# Antibody mutations at a helix and strand of ribosomal protein bS6

A lysine projects from a helix of bS6, a small ribosomal subunit protein from Planctomycetota, with an aspartate and a glutamate close by. This helix and a neighbouring strand form the site for an antibody Fv. All structures here are computed, and the effect of each mutation is inferred from those predictions rather than measured.

Target sequence: MTTTEIRNGKYEAMFLFPQAASADLTAAIDHIKECLSKGDATLCSLVKWDERRLAYDVKGNKRGVYFLTRFTADTRKVKEIERDCRLSEKMLRALIVRNDELTDEQMSNVEAAQRTADEVKLREDAPATSEE

Starting Fv: VH: QVQLTESGPGLVAPSQSLSITCTVSGFSLTSSMVHWVRQPPGKGLEWLVVIYASGRTYYNSALKSRLSISKDNSKSQVFLKMNSLQTDDTAMYYCARSSSMDYWGQGTTLTVSS VL: DIELTQSPATLSVTPGDSVSLSCRASQSVYYNLHWYQQKSHESPRLLIKYTNQLASGIPSRFSGSGSGTDFTLSINSVETEDFGMYFCQQDFTNTGTFGGGTKLEIK

The predicted pose of the binder on its target:
């Protein structure tokens, strides 16, 4: 039997939703999982980063809700995830970045996900605090 | 109001097939996933299957050869079929919505007996 | 396949006691661990989602903690309506495995 090379990568992603999503965060999280499932991805951690005014209107929205996530996925299928996010009528934007340097502990740590997002320098100046 | 309601045959003979329906209201099957979970009398919860809003499905690996799930979005119905029933398939069958199962139906009892 | 092991199987307490229920996963489920309560002859009810987030309508005496493989449900000052079964469930994989449950009963 040949051993199949594993092509799972570690990813960090920001998902931006309209402000209205703050009224039902479970629906937004389910939609993220729906998109990720198209690439056989597994969500390792998720934090709602912040509700903030956008630097410019995004699909007619002046404010949005950010989710910062870490997931594993088959690297060959991440483009399917990106395509699904781009075509989504529920989501405004997605930014997905590969980072295989993350440890398993960092993948599940909501504070580590928050710190990484701050270092990537998202669209807004001040970073969100990690909270429930 | 979000509601899920299971309906099924109640009593089925061994080797026959189960067909049960989860009828939902207060949310759309195009926006939310639905799970099936069963509970044998006096025992714990056993997850069976999920159908995603997209129609993608995942099955309990031990039961995969006997299970199928489908849905009709326009009728707000999710269908579970299980083949080759045995007496140890006797249980309460629940449907529940969302990845964190925030809403459950009241369940429908299936008894498999000759 | 991920297995969830809940301990203890039964916990006998007096109303007013504070308790902790354990759920251990056979491999990391990261953040993806939920807790449910089931009273006799009722459907399960979501208590805690994603390790430590209290579900809507759940009293603040319930809380969750943990990560990876080790998770805890805590009940501060148990009330008489809290007696029943408690289940943990993972959704890290695309399958939704449940633990075997812990029975919380009156001493």
């Amino acid at each position: 039997m040949t051993t199949t090379e594993i092509r799972n990568g570690k990813y960090e992603a920001m998902f931006l939703f309209p402000q209205a999503a703050s009224a039902d965060l479970t629906a937004a999280i389910d939609h993220i999982k729906e998109c990720l499932s198209k690439g056989d991805a597994t969500l390792c951690s998720l934090v709602k980063w912040d509700e903030r005014r956008l630097a410019y209107d995004v699909k007619g929205n002046k404010r949005g809700v950010y989710f910062l996530t870490r997931f594993t996925a088959d690297t060959r299928k991440v483009k399917e995830i990106e395509r699904d996010c781009r075509l989504s009528e529920k989501m405004l934007r997605a930014l997905i970045v590969r980072n295989d340097e993350l440890t398993d502990e960092q993948m599940s740590n909501v504070e580590a996900a928050q710190r990484t997002a701050d270092e990537v320098k998202l669209r807004e100046d001040a970073p969100a605090t990690s909270e429930e | 109001q979000v509601q899920l309601t299971e309906s099924g045959p109640g009593l089925v003979a061994p080797s026959q097939s189960l067909s049960i329906t989860c009828t939902v209201s207060g949310f759309s099957l195009t926006s939310s996933m639905v799970h099936w979970v069963r509970q044998p009398p006096g025992k714990g919860l056993e997850w069976l299957v999920v159908i995603y809003a997209s129609g993608r499905t995942y099955y309990n690996s031990a039961l995969k050869s006997r299970l199928s799930i489908s849905k009709d979005n326009s009728k707000s119905q999710v269908f579970l079929k299980m083949n080759s029933l045995q007496t140890d398939d006797t249980a309460m069958y629940y449907c529940a919505r969302s990845s964190s199962m925030d809403y459950w139906g009241q369940g429908t009892t299936l008894t498999v007996s000759s | 396949d991920i297995e969830l092991t809940q301990s203890p199987a039964t916990l006998s307490v007096t109303p007013g006691d504070s308790v902790s229920l354990s759920c251990r996963a056979s491999q990391s489920v990261y953040y993806n661990l939920h807790w449910y309560q089931q009273k006799s002859h009722e459907s399960p009810r979501l208590l805690i989602k994603y390790t430590n987030q209290l579900a809507s309508g759940i009293p603040s005496r319930f809380s969750g903690s943990g990560s990876g493989t080790d998770f805890t449900l805590s009940i501060n000052s148990v009330e008489t309506e809290d007696f029943g079964m408690y289940f943990c469930q993972q959704d890290f994989t695309n399958t939704g495995t449940f633990g075997g449950g812990t029975k919380l009963e009156i001493k």

Numbering is sequential along each chain. Residues labelled heavy or light belong to the antibody, and all others to the target. Each candidate is made from the parent, the best design so far, and compared with it.

Initially, heavy Ser99 hydrogen-bonds to Asp30, and the heavy CDR-H2 loop covers Glu34 and Ser37. Light Asp91 forms a salt bridge with Lys33, while light CDR-L1 lies along the strand.

## Aspartate in place of light Asn32

This candidate is predicted to engage the target far less strongly than the parent. Light Asn32 hydrogen-bonds to the backbone of Leu43, whereas the variant cannot be placed reliably. Aspartate keeps the shape but adds charge and cannot donate a hydrogen bond, which may explain the loss.

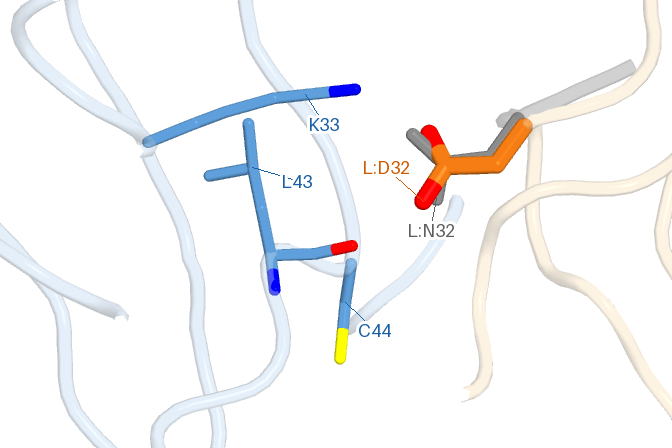
Aspartate in place of light Asn32, overlaid on the parent's pose near Lys33, Leu43 and Cys44, with the old side chain gray, the new one orange and the target blue. The close-ups each come from a single predicted structure, whose polar contacts are dashed; the text follows the consensus of the predictions, so the two can differ.

## Valine in place of heavy Tyr52, tyrosine in place of light Asn32

With these mutations, predicted binding falls steeply. The parent rests heavy Tyr52 against Glu34 and Ser37 and bonds light Asn32 to Leu43; the candidate has no dependable pose. Either the missing ring or the added bulk could be responsible.

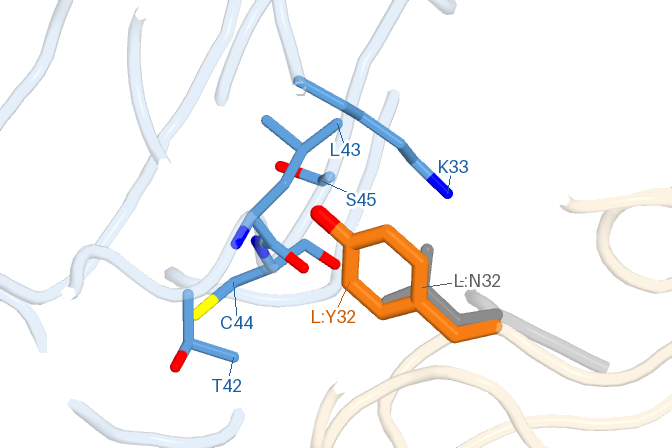
Tyrosine in place of light Asn32, overlaid on the parent's pose near Lys33 and Thr42 through Ser45.

## Arginine in place of light Tyr50

For this mutation, the computed verdict is essentially no change. Tyrosine lies against Ile29 and Lys33 and hydrogen-bonds to the lysine. Arginine keeps only the Ile29 contact, suggesting that this bond is dispensable. The parent stays.

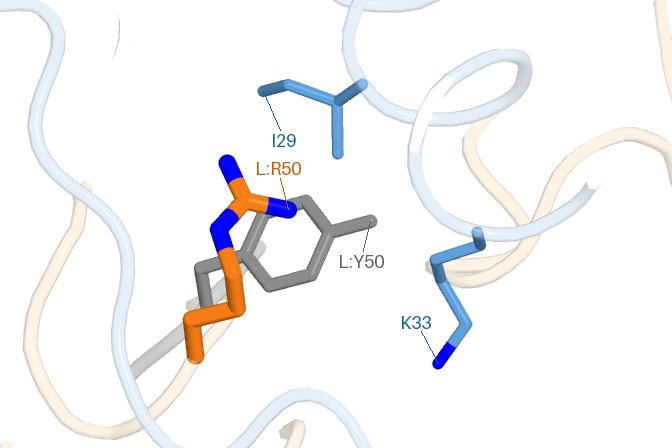
Arginine in place of light Tyr50, beside Ile29 and Lys33.

## Aspartate in place of heavy Ser99

According to the model, this mutation probably impairs recognition severely. Serine hydrogen-bonds to Asp30 and touches Lys33, but the variant's placement is uncertain. A carboxylate facing Asp30 would plausibly be repelled.

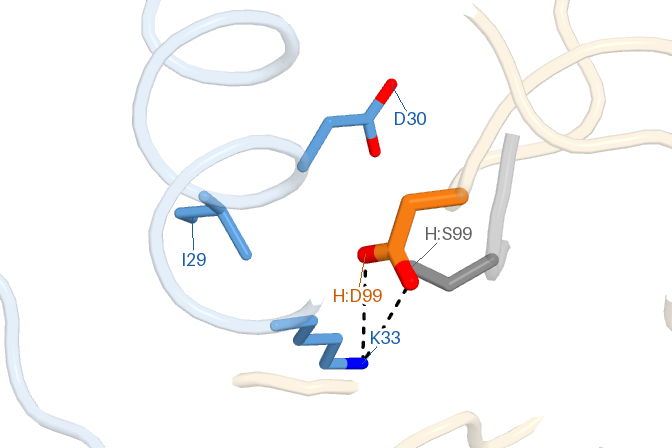
Aspartate in place of heavy Ser99, with Ile29, Asp30 and Lys33.

## Arginine in place of heavy Ser99

Introducing arginine also brings a large predicted decline. No credible arrangement replaces serine's bond to Asp30. Since both charges fare badly, the position seems to need a small, neutral hydrogen-bonding group.

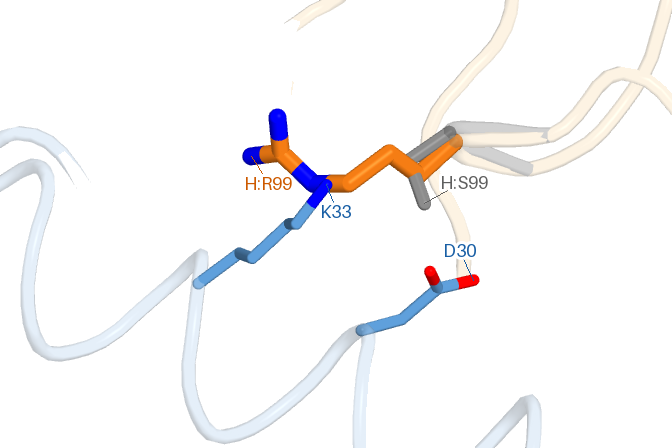
Arginine in place of heavy Ser99, overlaid on the parent's pose near Asp30 and Lys33.

## Alanine in place of light Asn32, aspartate in place of light Phe92

This candidate is expected to engage the target much more weakly. It removes the amide that bonds to Leu43 and the ring that lies against Thr42, and its docking is unresolved. The two effects cannot be separated, although every replacement of light Asn32 has accompanied a large loss.

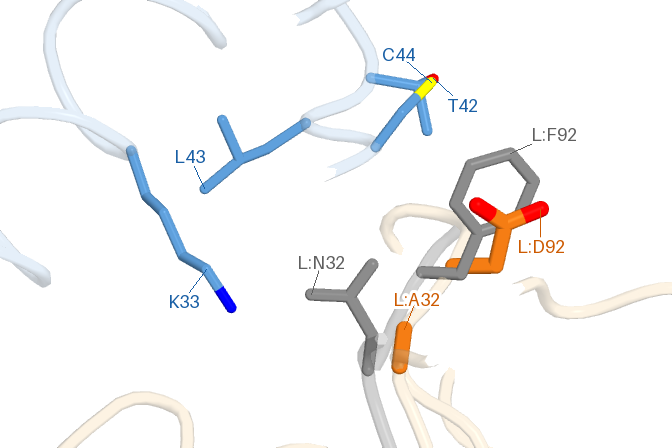
Alanine in place of light Asn32 and aspartate in place of light Phe92, overlaid on the parent's pose near Lys33, Thr42, Leu43 and Cys44.

## Glutamine in place of heavy Thr30, leucine in place of light Tyr30

Predicted binding goes down with this pair. Heavy Thr30 only grazes Lys90, and glutamine finds no lasting partner. Leucine retains light Tyr30's contacts with Cys44 and Ser108 but exchanges Met107 for Ser45, and light Asn32 loses its bond to Leu43. The light-chain mutation is the likelier cause, though it is not tested alone.

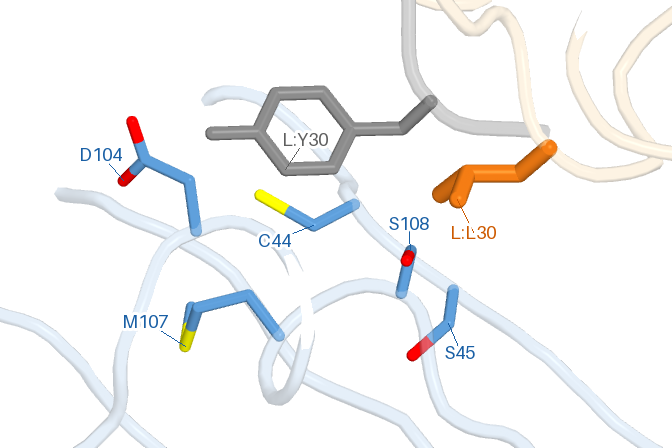
Leucine in place of light Tyr30, with Cys44, Ser45, Asp104, Met107 and Ser108.

## Tyrosine in place of heavy Ser32

Here the model calls binding improved. Serine scarcely reaches Asp30, whereas tyrosine extends over Thr26 and Ala27 and hydrogen-bonds to Asp24. Elsewhere, light Tyr31 gains contacts with Cys44 and Leu46, including a backbone hydrogen bond to the latter, while heavy Ala53 loses its bond to Glu34 and light Tyr50 leaves Ile29. The larger side chain may seat the Fv better overall. This candidate becomes the parent.

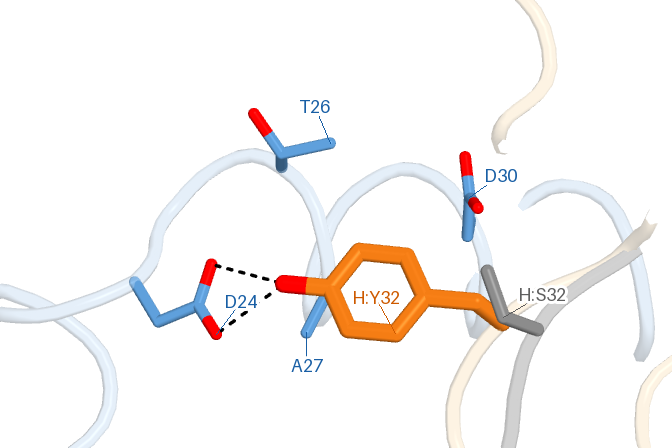
Tyrosine in place of heavy Ser32, with Asp24, Thr26, Ala27 and Asp30.

## Alanine in place of light Phe92

In the model, this mutation probably enhances recognition. Phenylalanine lies against Thr42, whereas alanine just brushes Ala41, Thr42 and Leu43, and light Tyr30 loses Asp104 and Met107. These contacts do not explain the gain, though the ring may have crowded the site. The alanine is carried forward.

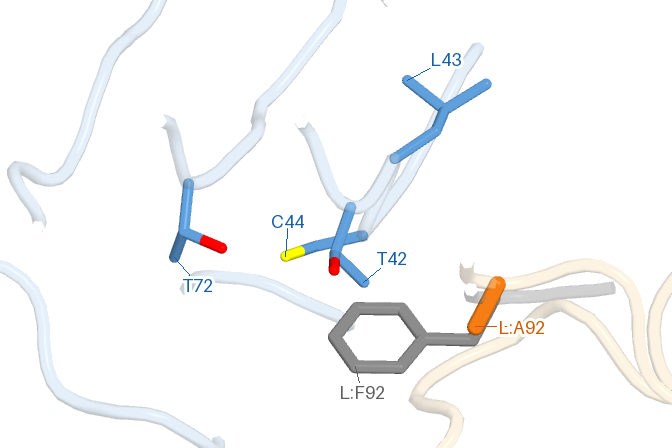
Alanine in place of light Phe92, with Thr42, Leu43, Cys44 and Thr72.

## Arginine in place of heavy Ser31

Introducing this arginine produces no real shift in predicted binding. Serine makes only glancing contact with Ala27, Asp30 and Lys90. Arginine brings a like charge near Lys90, and light Tyr30 loses Ser108, apparently at little cost. The parent is retained.

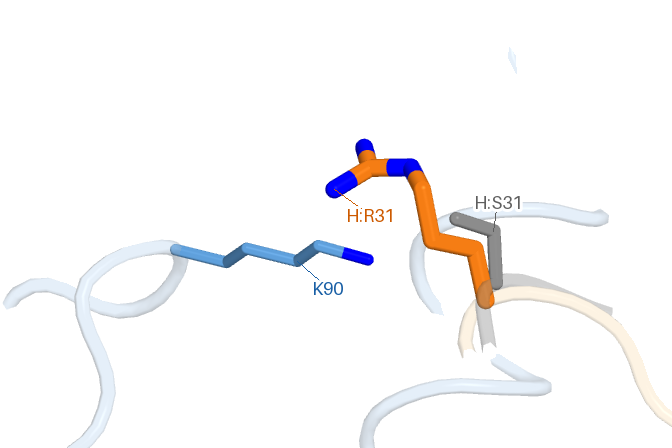
Arginine in place of heavy Ser31 near Lys90, with the parent overlaid on the new pose.

## Arginine in place of heavy Tyr52

This variant is modelled as engaging the target far less strongly. Arginine keeps the contact with Ser37 and bonds to the backbone of Lys33, but gives up tyrosine's contact with Glu34; heavy Tyr58 also leaves Ser37. Together with the earlier valine candidate, this suggests that a broad ring suits the helix surface.

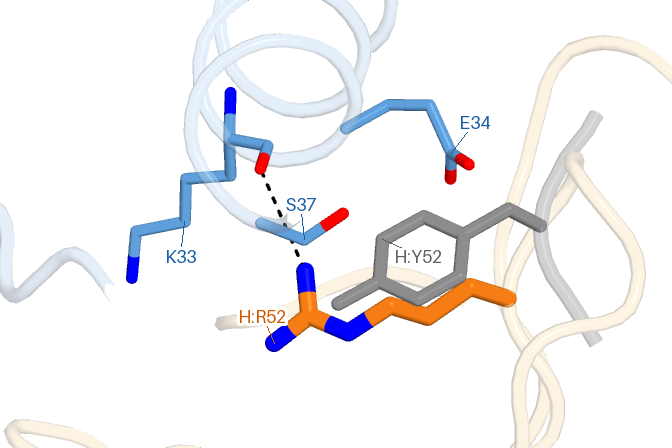
Arginine in place of heavy Tyr52, with Lys33, Glu34 and Ser37.

## Leucine in place of heavy Ser54

With leucine, predicted binding stays about level. Serine bonds to Glu34 through both backbone and side chain. Leucine preserves the backbone bond and rests against the glutamate, perhaps offsetting the lost hydroxyl, while light Tyr30 loses Ser108. The mutation is not kept.

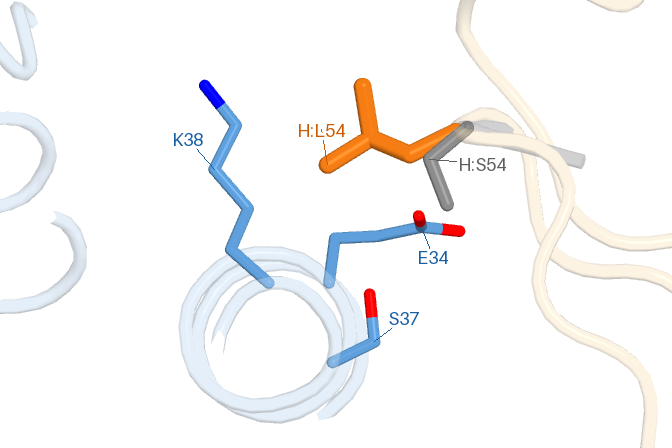
Leucine in place of heavy Ser54 near Glu34, Ser37 and Lys38, with the parent overlaid on the new pose.

## Tryptophan in place of heavy Tyr32

The computed verdict is again little change. Tryptophan only skims Asp30, giving up tyrosine's contacts with Asp24, Thr26 and Ala27, and heavy Tyr58 loses Ser37. Tyrosine's earlier benefit may therefore owe more to aromatic bulk than to those particular contacts. Tyrosine remains.

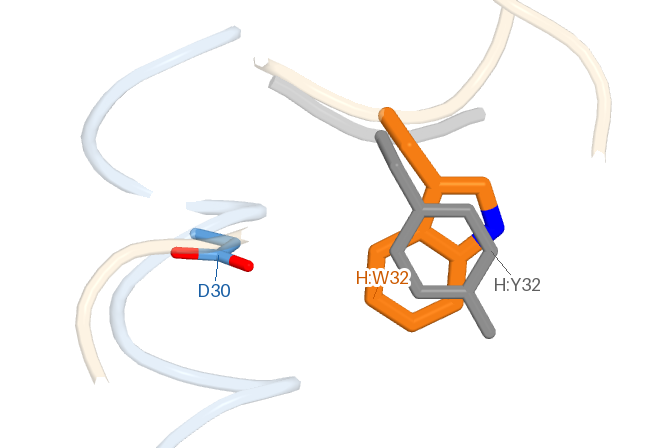
Tryptophan in place of heavy Tyr32 near Asp30, with the parent overlaid on the new pose.

## Proline in place of heavy Arg97, isoleucine in place of heavy Ser99

The model indicates that this pair probably impairs recognition. Heavy position 97 has no persistent target contact before or after. Isoleucine loses serine's backbone and side-chain bonds to Asp30 and its contact with Lys33, and heavy Arg56 leaves Lys38. This fits a need for serine, but proline could also distort the loop.

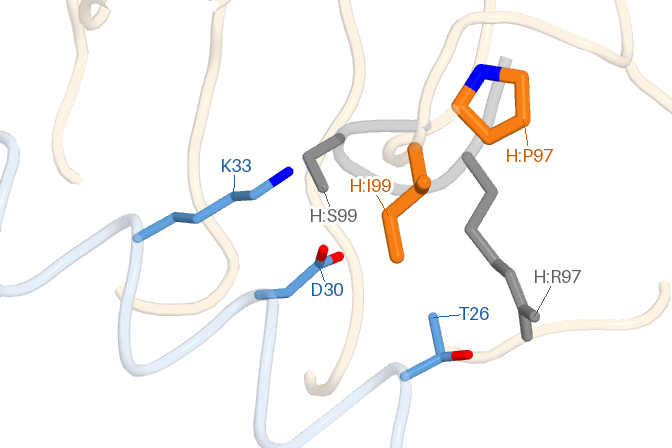
Proline in place of heavy Arg97 and isoleucine in place of heavy Ser99, with Thr26, Asp30 and Lys33.

## Lysine in place of heavy Met33

Introducing lysine gives a sharp decline in predicted binding. Methionine lies against Asp30 and bonds to it through its backbone, while the variant yields no trustworthy pose. Despite the nearby acid, a charge may be costly to bury here, close to Lys33.

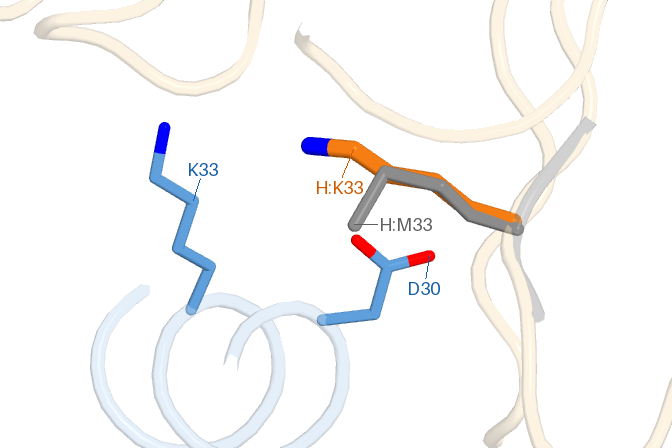
Lysine in place of heavy Met33, overlaid on the parent's pose near Asp30 and Lys33.

## Histidine in place of light Tyr31

This candidate is predicted to engage the target about as strongly as the parent. In the current parent, tyrosine rests against Val110; histidine instead touches Ser45 and bonds to the backbone of Cys44. The exchange appears even, and the parent stands.

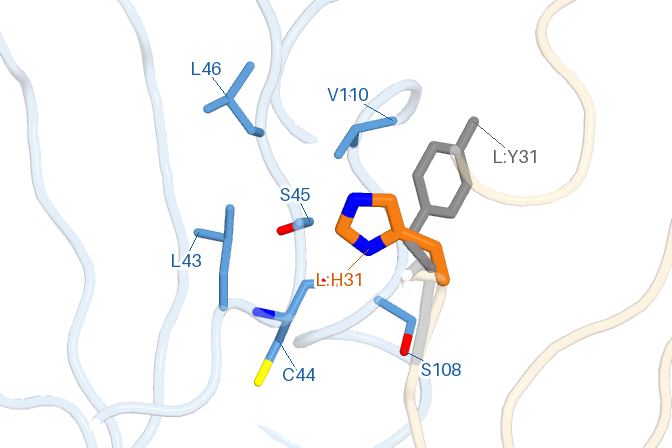
Histidine in place of light Tyr31, with Leu43 through Leu46, Ser108 and Val110.

## Phenylalanine in place of light Tyr31, glycine in place of light Thr93

With these mutations, predicted binding goes up. The ring at light position 31 trades Val110 for Leu46, a reasonable nonpolar match. Light Thr93 only skirts Ala41 and Thr42, and glycine makes no consistent contact, though it may loosen the loop. Neither mutation can be credited alone, and both are kept.

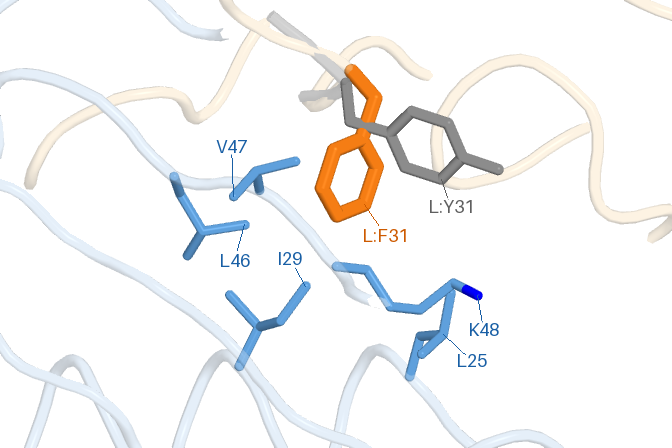
Phenylalanine in place of light Tyr31 near Leu25, Ile29, Leu46, Val47 and Lys48, with the parent overlaid on the new pose.

## The resulting Fv and its site

The best design carries heavy Tyr32 with light Phe31, Ala92 and Gly93. It is predicted to bind far better than the starting Fv, with a confidently modelled interface.

Final Fv: VH: QVQLTESGPGLVAPSQSLSITCTVSGFSLTSYMVHWVRQPPGKGLEWLVVIYASGRTYYNSALKSRLSISKDNSKSQVFLKMNSLQTDDTAMYYCARSSSMDYWGQGTTLTVSS VL: DIELTQSPATLSVTPGDSVSLSCRASQSVYFNLHWYQQKSHESPRLLIKYTNQLASGIPSRFSGSGSGTDFTLSINSVETEDFGMYFCQQDAGNTGTFGGGTKLEIK

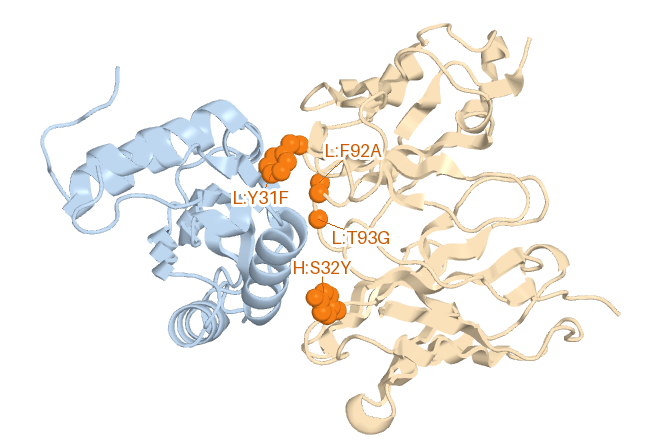
The final complex, with the target pale blue, the Fv pale orange and side chains that differ from the start as orange spheres.

The predictions favor an interface centred on the target helix. Asp30 is best met by the small hydroxyl of heavy Ser99 and the uncharged heavy Met33. Glu34 and Ser37 suit the ring of heavy Tyr52, supported by backbone bonds to Glu34 from heavy Ala53 and Ser54. Lys33 keeps its salt bridge with light Asp91, although that residue is never varied.

Along the strand, the predictions favor aromatic rings, with light Tyr30 against Cys44 and light Phe31 against Leu46. They also favor small residues in light CDR-L3, most clearly at position 92, and an aromatic at heavy position 32. Light Asn32 is worth preserving, although neither it nor heavy Tyr32 is among the final model's main contacts.

Heavy positions 31 and 54 and light position 50 tolerate the replacements tried. What the predictions most clearly disfavor is new charge at heavy positions 33, 52 and 99 or light position 32, even where an opposite charge on the target lies nearby.